Client: What surface of the target does this nanobody cover?

Consultant: The target is a head vertex assembly chaperone from an unclassified Ishigurovirus, possibly just one domain of it. The binder covers a helical stretch mixing charged and nonpolar side chains, plus a neighboring helix end and the loop that follows it.

Client: Here are the sequences, numbered sequentially along each chain with no antibody scheme.

Target: MNAAELVKQIDINQKEREKDLPTLSKTLYDQIVKEMLDMEVTSHMVESRDVDNFLFDVGPEVTIGRWDFIRQYLIPEFKKNGFDAKCVYESIEITVNKQLEVMFKWNTN

Starting nanobody: QVQLVESGGGLVQPGRSLRLSCAASGYTVRAALMAWYRQAPGKQRELVASILGRRKINYADSVKGRFTISRDNGKNTVYLQMNSLKPEDTAVYYCNVVYRDYWGQGTQVTVSS

A model of the two together, with the target as the first chain:
Amino acid sequence: MNAAELVKQIDINQKEREKDLPTLSKTLYDQIVKEMLDMEVTSHMVESRDVDNFLFDVGPEVTIGRWDFIRQYLIPEFKKNGFDAKCVYESIEITVNKQLEVMFKWNTN
Amino acid sequence: QVQLVESGGGLVQPGRSLRLSCAASGYTVRAALMAWYRQAPGKQRELVASILGRRKINYADSVKGRFTISRDNGKNTVYLQMNSLKPEDTAVYYCNVVYRDYWGQGTQVTVSS
């Protein structure tokens, strides 16, 4: 293996690891929604440190920082599933979308 | 779309070993919280082991020290190595993506004299 082949293989390996980030986002999303269901809440604050701990537990090959992961993967995952999600200080505020919540209250009576 | 296929079950004598495999397609096992569950006749399905990444491994107390969960990311496969099998380990074993409704059909493990 020559130097050019080594550099190419390292780049390939890094890109393969980045393909896991959408699935990691779904995994953490599921955990957070389960927590919200267990607490029976429609609004929840998740500390960015808890996101760091999750990424650390996956393994040292995960090199994305918590805020890049939150903004690029986690917040979009919540938004596409009917939540509002935004960064608030050192946390993420997650709430059921206001329009969706009104719709449920109207339809369940 | 997402499929989980368990294999490796069978009839064995107490004290022997089996290795179960869960081949996944349509979902990446490396980034998922993967679990093995088992269900004996007339009982509720119970968690046996779970794995997320390299460090998040959990076992039921009844199998600690005897069972080992692992994965092969290249084959997109999760394994359950079951050593020192006992009659009470007799069950259908299921692979699952935790918090998702993705289940395999199960593989029967029977430990009998």

How does the binder sit at first?

Consultant: CDR1 lies along the target's Asp20 to Thr27, CDR2 meets its Phe54 to Glu61, and CDR3 reaches its Asp30, Gln31 and Lys34. All the structures and outcomes here are computed from models of the interface, and none is measured. Each round is compared with the template, the best design so far.

Client: The first swap is A32V, in CDR1. How does it fare?

Consultant: It comes out behind in the prediction. The binder's Ala32 only grazes the target's Thr23 and Thr27, and with valine there is no reliable binding position. A branched side chain may be too wide this close to the helix. The starting design remains the template.

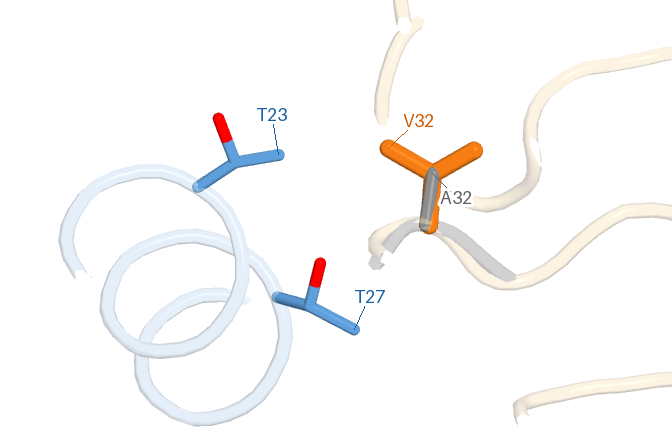
A32V beside the target's Thr23 and Thr27, with the old side chain gray, the new one orange and target residues blue. Each close-up shows one of several predicted models, with close polar atoms joined by dashes; a bond that most other predictions lack is treated as absent in the text.

Client: What about A31L and L33Y in CDR1, with R54S and K56M in CDR2?

Consultant: Predicted affinity rises, and this becomes the template. Leu31 keeps alanine's contacts with the target's Asp20 and Leu24 and reaches Val62, giving up Thr23 and a backbone hydrogen bond to Thr27. Tyr33 rests against that threonine, which leucine only brushed.

In CDR2, Ser54 replaces arginine's salt bridge to the target's Glu61 with hydrogen bonds and keeps the backbone pairing with Val58. Met56 trades lysine's salt bridge to the target's Asp57 for packing against Phe54, Asp57 and Val58. The binder's Arg55 also gains a backbone bond to Val58. Better nonpolar coverage may explain the gain, but no single swap can take the credit.

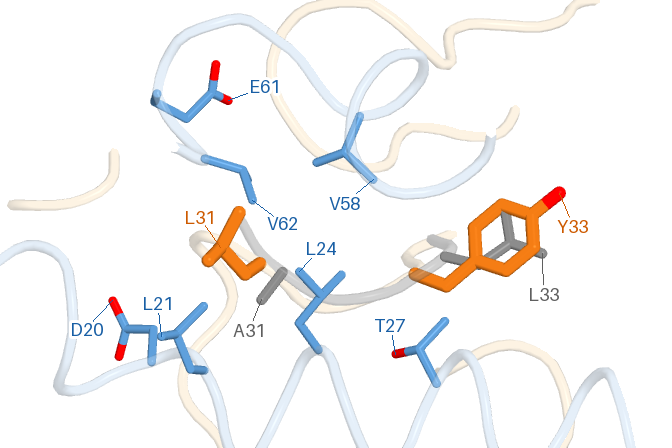
A31L and L33Y with the target's Asp20, Leu24, Thr27 and Val62.

Client: And T28S, in CDR1?

Consultant: The prediction is essentially level. Threonine skims the target's Asp20 and Thr23, while serine hydrogen-bonds to Asp20. Such a bond may gain little over bonding to water. The template keeps Thr28.

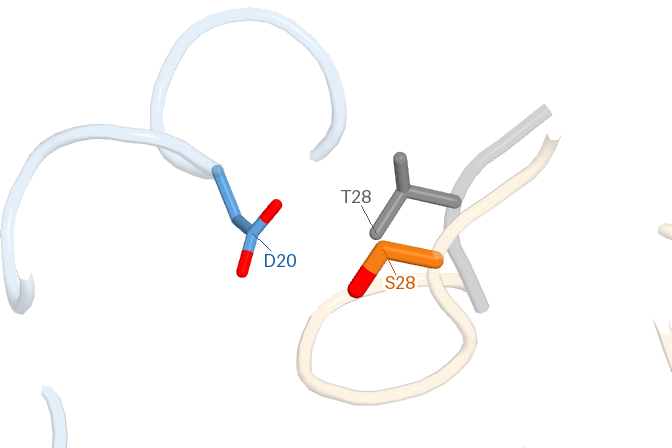
T28S next to the target's Asp20.

Client: What does R100S do in CDR3?

Consultant: Predicted affinity hardly moves. Arginine forms a salt bridge with the target's Asp30, and serine makes no lasting contact, so that bridge seems to contribute little here. Arg100 stays.

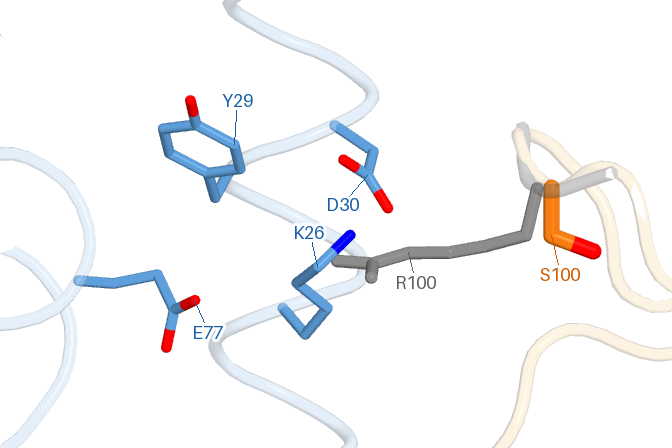
R100S with the target's Lys26, Tyr29 and Asp30.

Client: How about T28I and R30K in CDR1, with L52M and S54D in CDR2?

Consultant: The calculation strongly disfavors them, and the template stands. The variant cannot be placed reliably, so only the old contacts guide us. The binder's Thr28 touches lightly, but its Arg30 forms a salt bridge with the target's Asp20 and bonds to the backbone of Arg17. The binder's Leu52 nestles against the target's Leu24, Phe54 and Val58. Aspartate at binder position 54 would put a negative charge where serine bonds to the target's Glu61, a plausible but unproven cause.

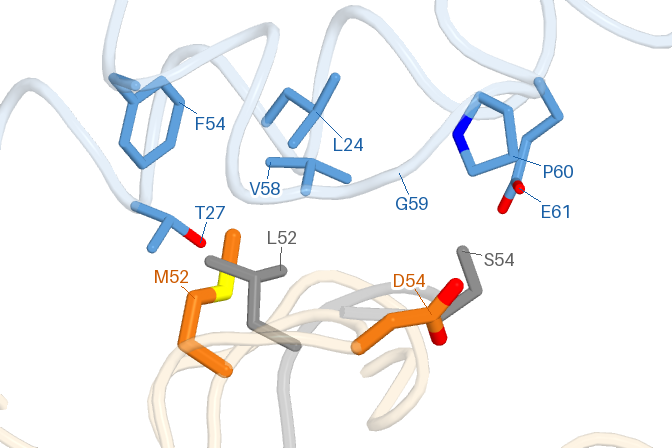
L52M and S54D with the target's Leu24, Phe54, Val58 and Glu61.

Client: Next come L31W and Y33F in CDR1, with G53P and R55G in CDR2.

Consultant: That set comes out far behind in the prediction and is dropped. No dependable complex emerges. Tryptophan might overfill the space that the binder's Leu31 occupies by the target's Leu24 and Val62, while phenylalanine removes only a hydroxyl from Tyr33. Proline restricts the CDR2 backbone, and glycine removes the Arg55 side chain from the area of the target's Phe56 and Gly59. Their effects cannot be separated.

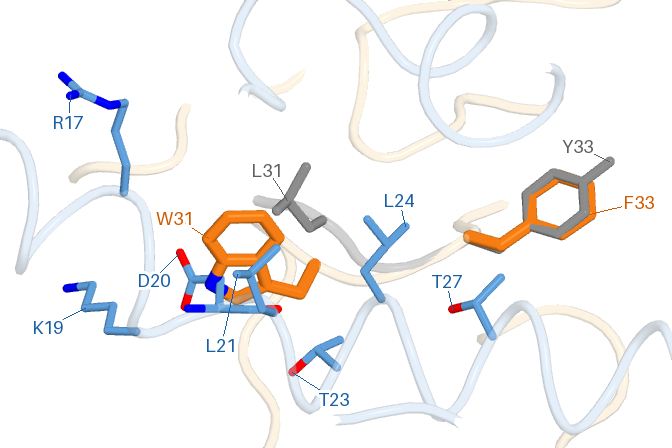
L31W and Y33F laid onto the template's pose, near the target's Asp20, Leu24 and Thr27.

Client: What happens with G53M alone?

Consultant: Predicted affinity falls sharply. The binder's Gly53 sits just within reach of the target's Val58 and Glu61, and methionine leaves the binding position uncertain. The loop probably needs glycine's small size or backbone freedom, which would also fit the proline variant. Glycine stays.

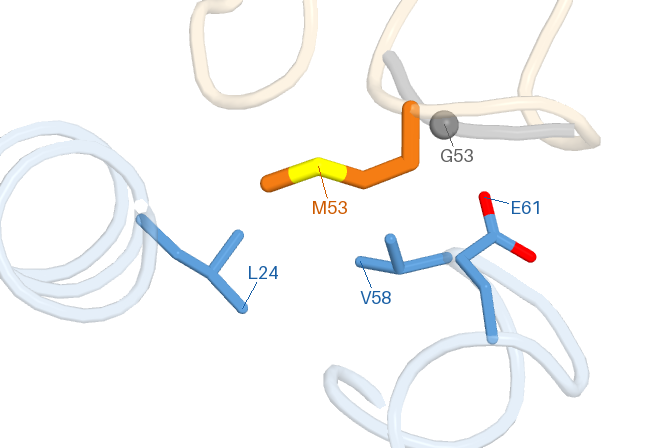
G53M laid onto the template's pose, near the target's Leu24, Val58 and Glu61.

Client: And Y33L, restoring the original residue?

Consultant: It comes out about even in the prediction. Tyrosine leans on the target's Thr27 and leucine scarcely reaches it, so the ring probably supplied little of the earlier combined gain. The template retains Tyr33.

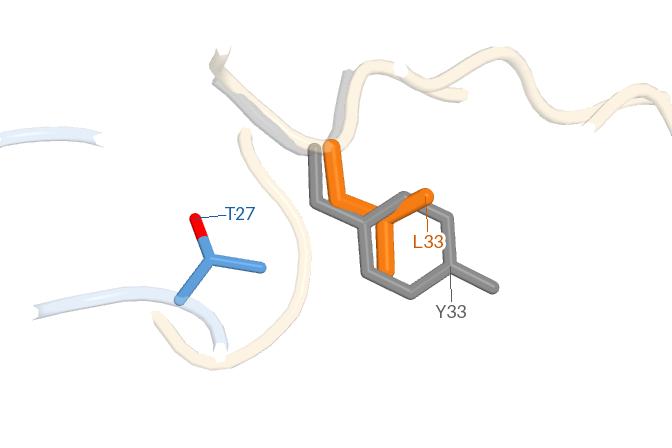
Y33L beside the target's Thr27.

Client: How does A32L do?

Consultant: It is heavily disfavored by the calculation, so Ala32 stays. Alanine just brushes the target's Thr23, and leucine, like valine, yields no trustworthy placement. I infer that a light contact here does not mean spare room.

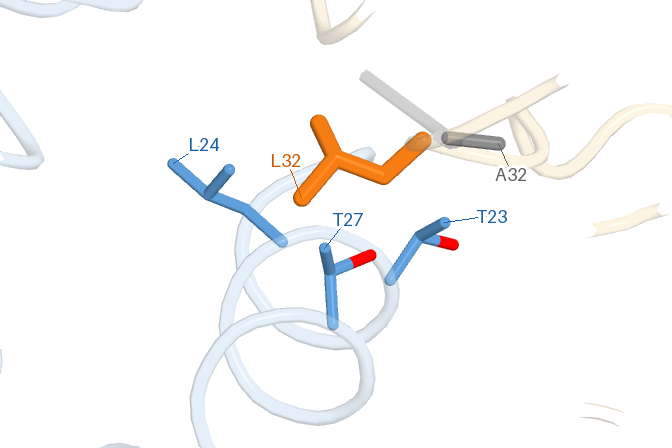
A32L laid onto the template's pose, near the target's Thr23, Leu24 and Thr27.

Client: What about T28D?

Consultant: Predicted affinity falls a long way. Where threonine lightly touches the target's Asp20 and Thr23, aspartate ends up near its Glu16, another negative charge. The binder's Leu31 gains a contact with the target's Glu61, without rescuing the design. Since uncharged serine is tolerated, repulsion is the likely explanation. The template is unchanged.

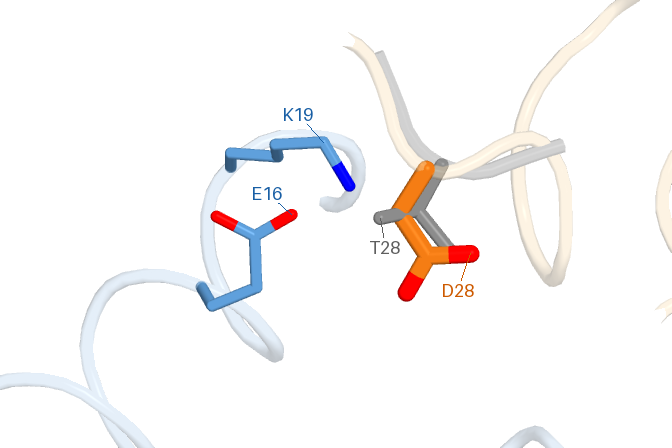
T28D near the target's Glu16 and Lys19, with the old binder laid onto the new pose.

Client: And M56E, in CDR2?

Consultant: It comes out well behind in the prediction, and Met56 is kept. Methionine lies against the target's Phe54, Asp57 and Val58, whereas the glutamate variant has no settled position. A carboxylate probably suits neither the nonpolar pair nor the aspartate. The starting lysine, with the opposite charge, could pair with that aspartate.

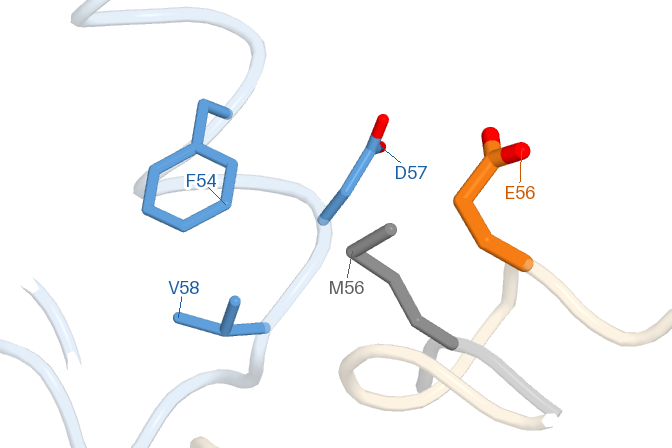
M56E with the target's Phe54, Asp57 and Val58.

Client: What does L31F do?

Consultant: The calculation favors it, making it the new template. Phenylalanine keeps leucine's contacts with the target's Asp20, Leu24 and Val62, adds Val58 and Glu61, and restores the backbone hydrogen bond to Thr27. The ring appears to fill the space between helix and loop more completely.

Its neighbors adjust. The binder's Tyr27 loses its packing with the target's Thr23, and Tyr33 with the target's Thr27. The binder's Leu52 shifts from the target's Leu24 to Thr27, and Arg100 settles against the target's Asp30.

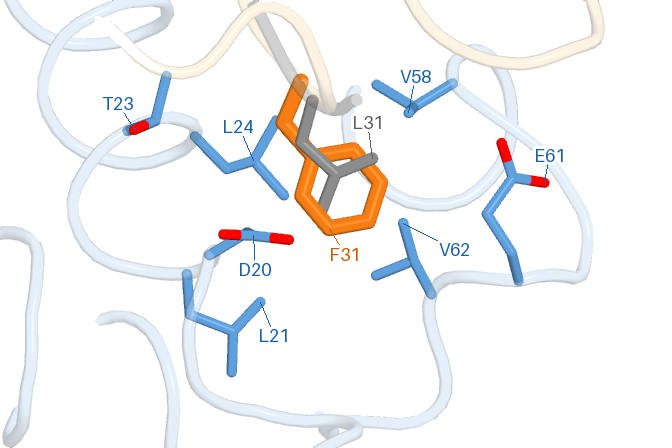
L31F among the target's Asp20, Leu24, Val58, Glu61 and Val62.

Client: And Y99L, in CDR3?

Consultant: It comes out ahead in the prediction and joins the template. Leucine lies against the target's Asp30, Gln31 and Lys34, just as tyrosine does, so the contacts do not explain the gain.

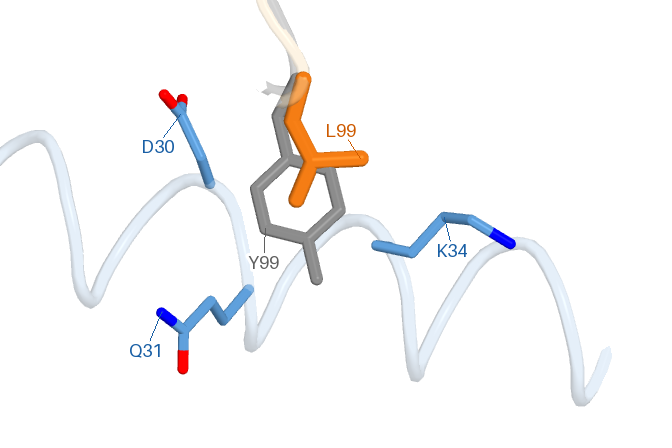
Y99L with the target's Asp30, Gln31 and Lys34.

Client: How about R30K in CDR1, with S54V, R55T and M56H in CDR2?

Consultant: Predicted affinity falls steeply, and none is carried forward. The modelled binder finds no convincing position. Lysine keeps the charge that Arg30 offers the target's Asp20, but changes its geometry. Valine lacks Ser54's hydroxyl for bonding to the target's Glu61. Threonine is much shorter than Arg55, which now stretches along the target's Phe56 to Pro60, and histidine is stiffer and more polar than Met56. Any of these could contribute.

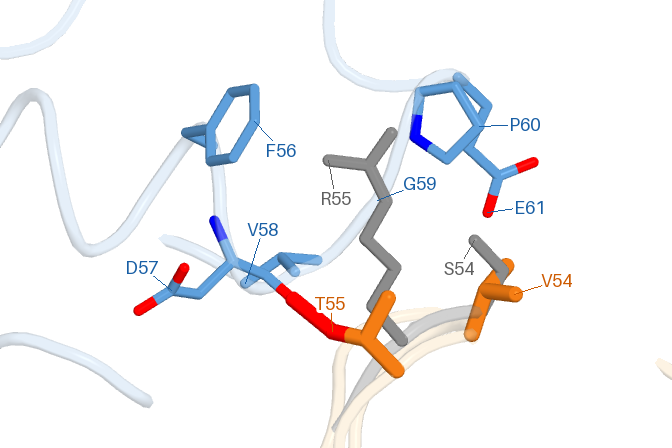
R55T and S54V along the target's Phe56 to Glu61.

Client: What of R30Y in CDR1, R55K and M56V in CDR2, and V98Y in CDR3?

Consultant: The calculation disfavors them by a wide margin, leaving the template as it is. Again the complex is uncertain. Tyrosine cannot form Arg30's salt bridge to the target's Asp20, lysine lacks Arg55's broad hydrogen-bonding tip, and valine has less reach than Met56. The other tyrosine adds bulk where the binder's Val98 only grazes the target's Asp30. No individual cause is isolated.

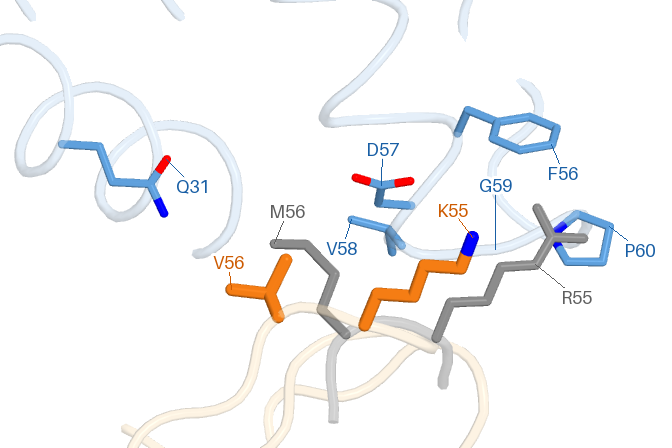
R55K and M56V with the target's Phe56, Asp57, Val58 and Pro60.

Client: And T28I in CDR1 and R55S in CDR2, with V98L and R100I in CDR3?

Consultant: They come out far behind in the prediction, without a credible binding position, and are dropped. The binder's Thr28 loses its hydroxyl beside the target's Asp20, Val98 grows beside the target's Asp30, and Arg100 gives up its salt bridge there. Serine cannot cover the target's loop as Arg55 does. Every variant replacing Arg55 fares badly, which suggests it matters, though it is never changed alone.

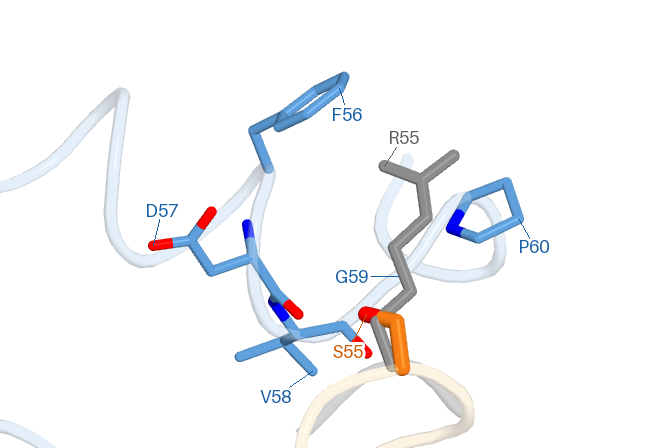
R55S laid onto the template's pose, along the target's Phe56 to Pro60.

Client: Which design is best overall?

Consultant: The template carrying A31F, L33Y, R54S, K56M and Y99L. Its predicted affinity is far above the start's, and its modelled interface is confident.

Its sequence is: QVQLVESGGGLVQPGRSLRLSCAASGYTVRFAYMAWYRQAPGKQRELVASILGSRMINYADSVKGRFTISRDNGKNTVYLQMNSLKPEDTAVYYCNVVLRDYWGQGTQVTVSS

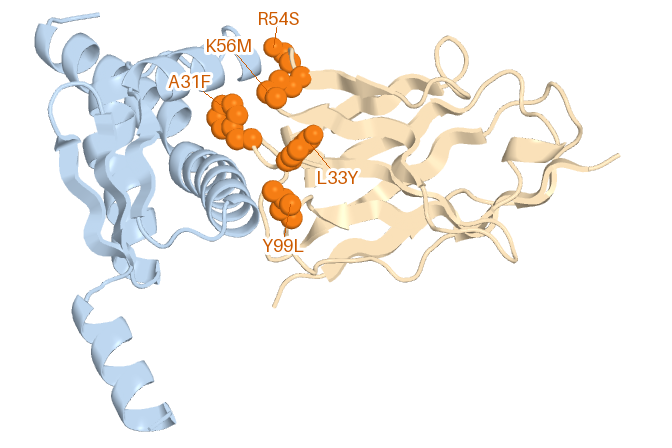
The whole final complex, with the target pale blue, the binder pale orange and side chains that differ from the start as orange spheres.

Client: So what does this target want from a binder?

Consultant: The predictions favor phenylalanine at binder position 31, reaching the target's Leu24, Val58 and Val62, and leucine over tyrosine at binder position 99. They also favor a CDR2 that pairs its backbone with the target's Val58, with nonpolar Leu52 and Met56, small polar Ser54 and long Arg55, while CDR1's Arg30 pairs with the target's Asp20. Support for those residues comes mostly from contacts and combined swaps. Binder positions 33 and 100 look more forgiving.

The predictions disfavor enlarging the binder's Ala32 or Gly53, and putting acidic side chains at its positions 28 and 56, near the target's Glu16 and Asp57.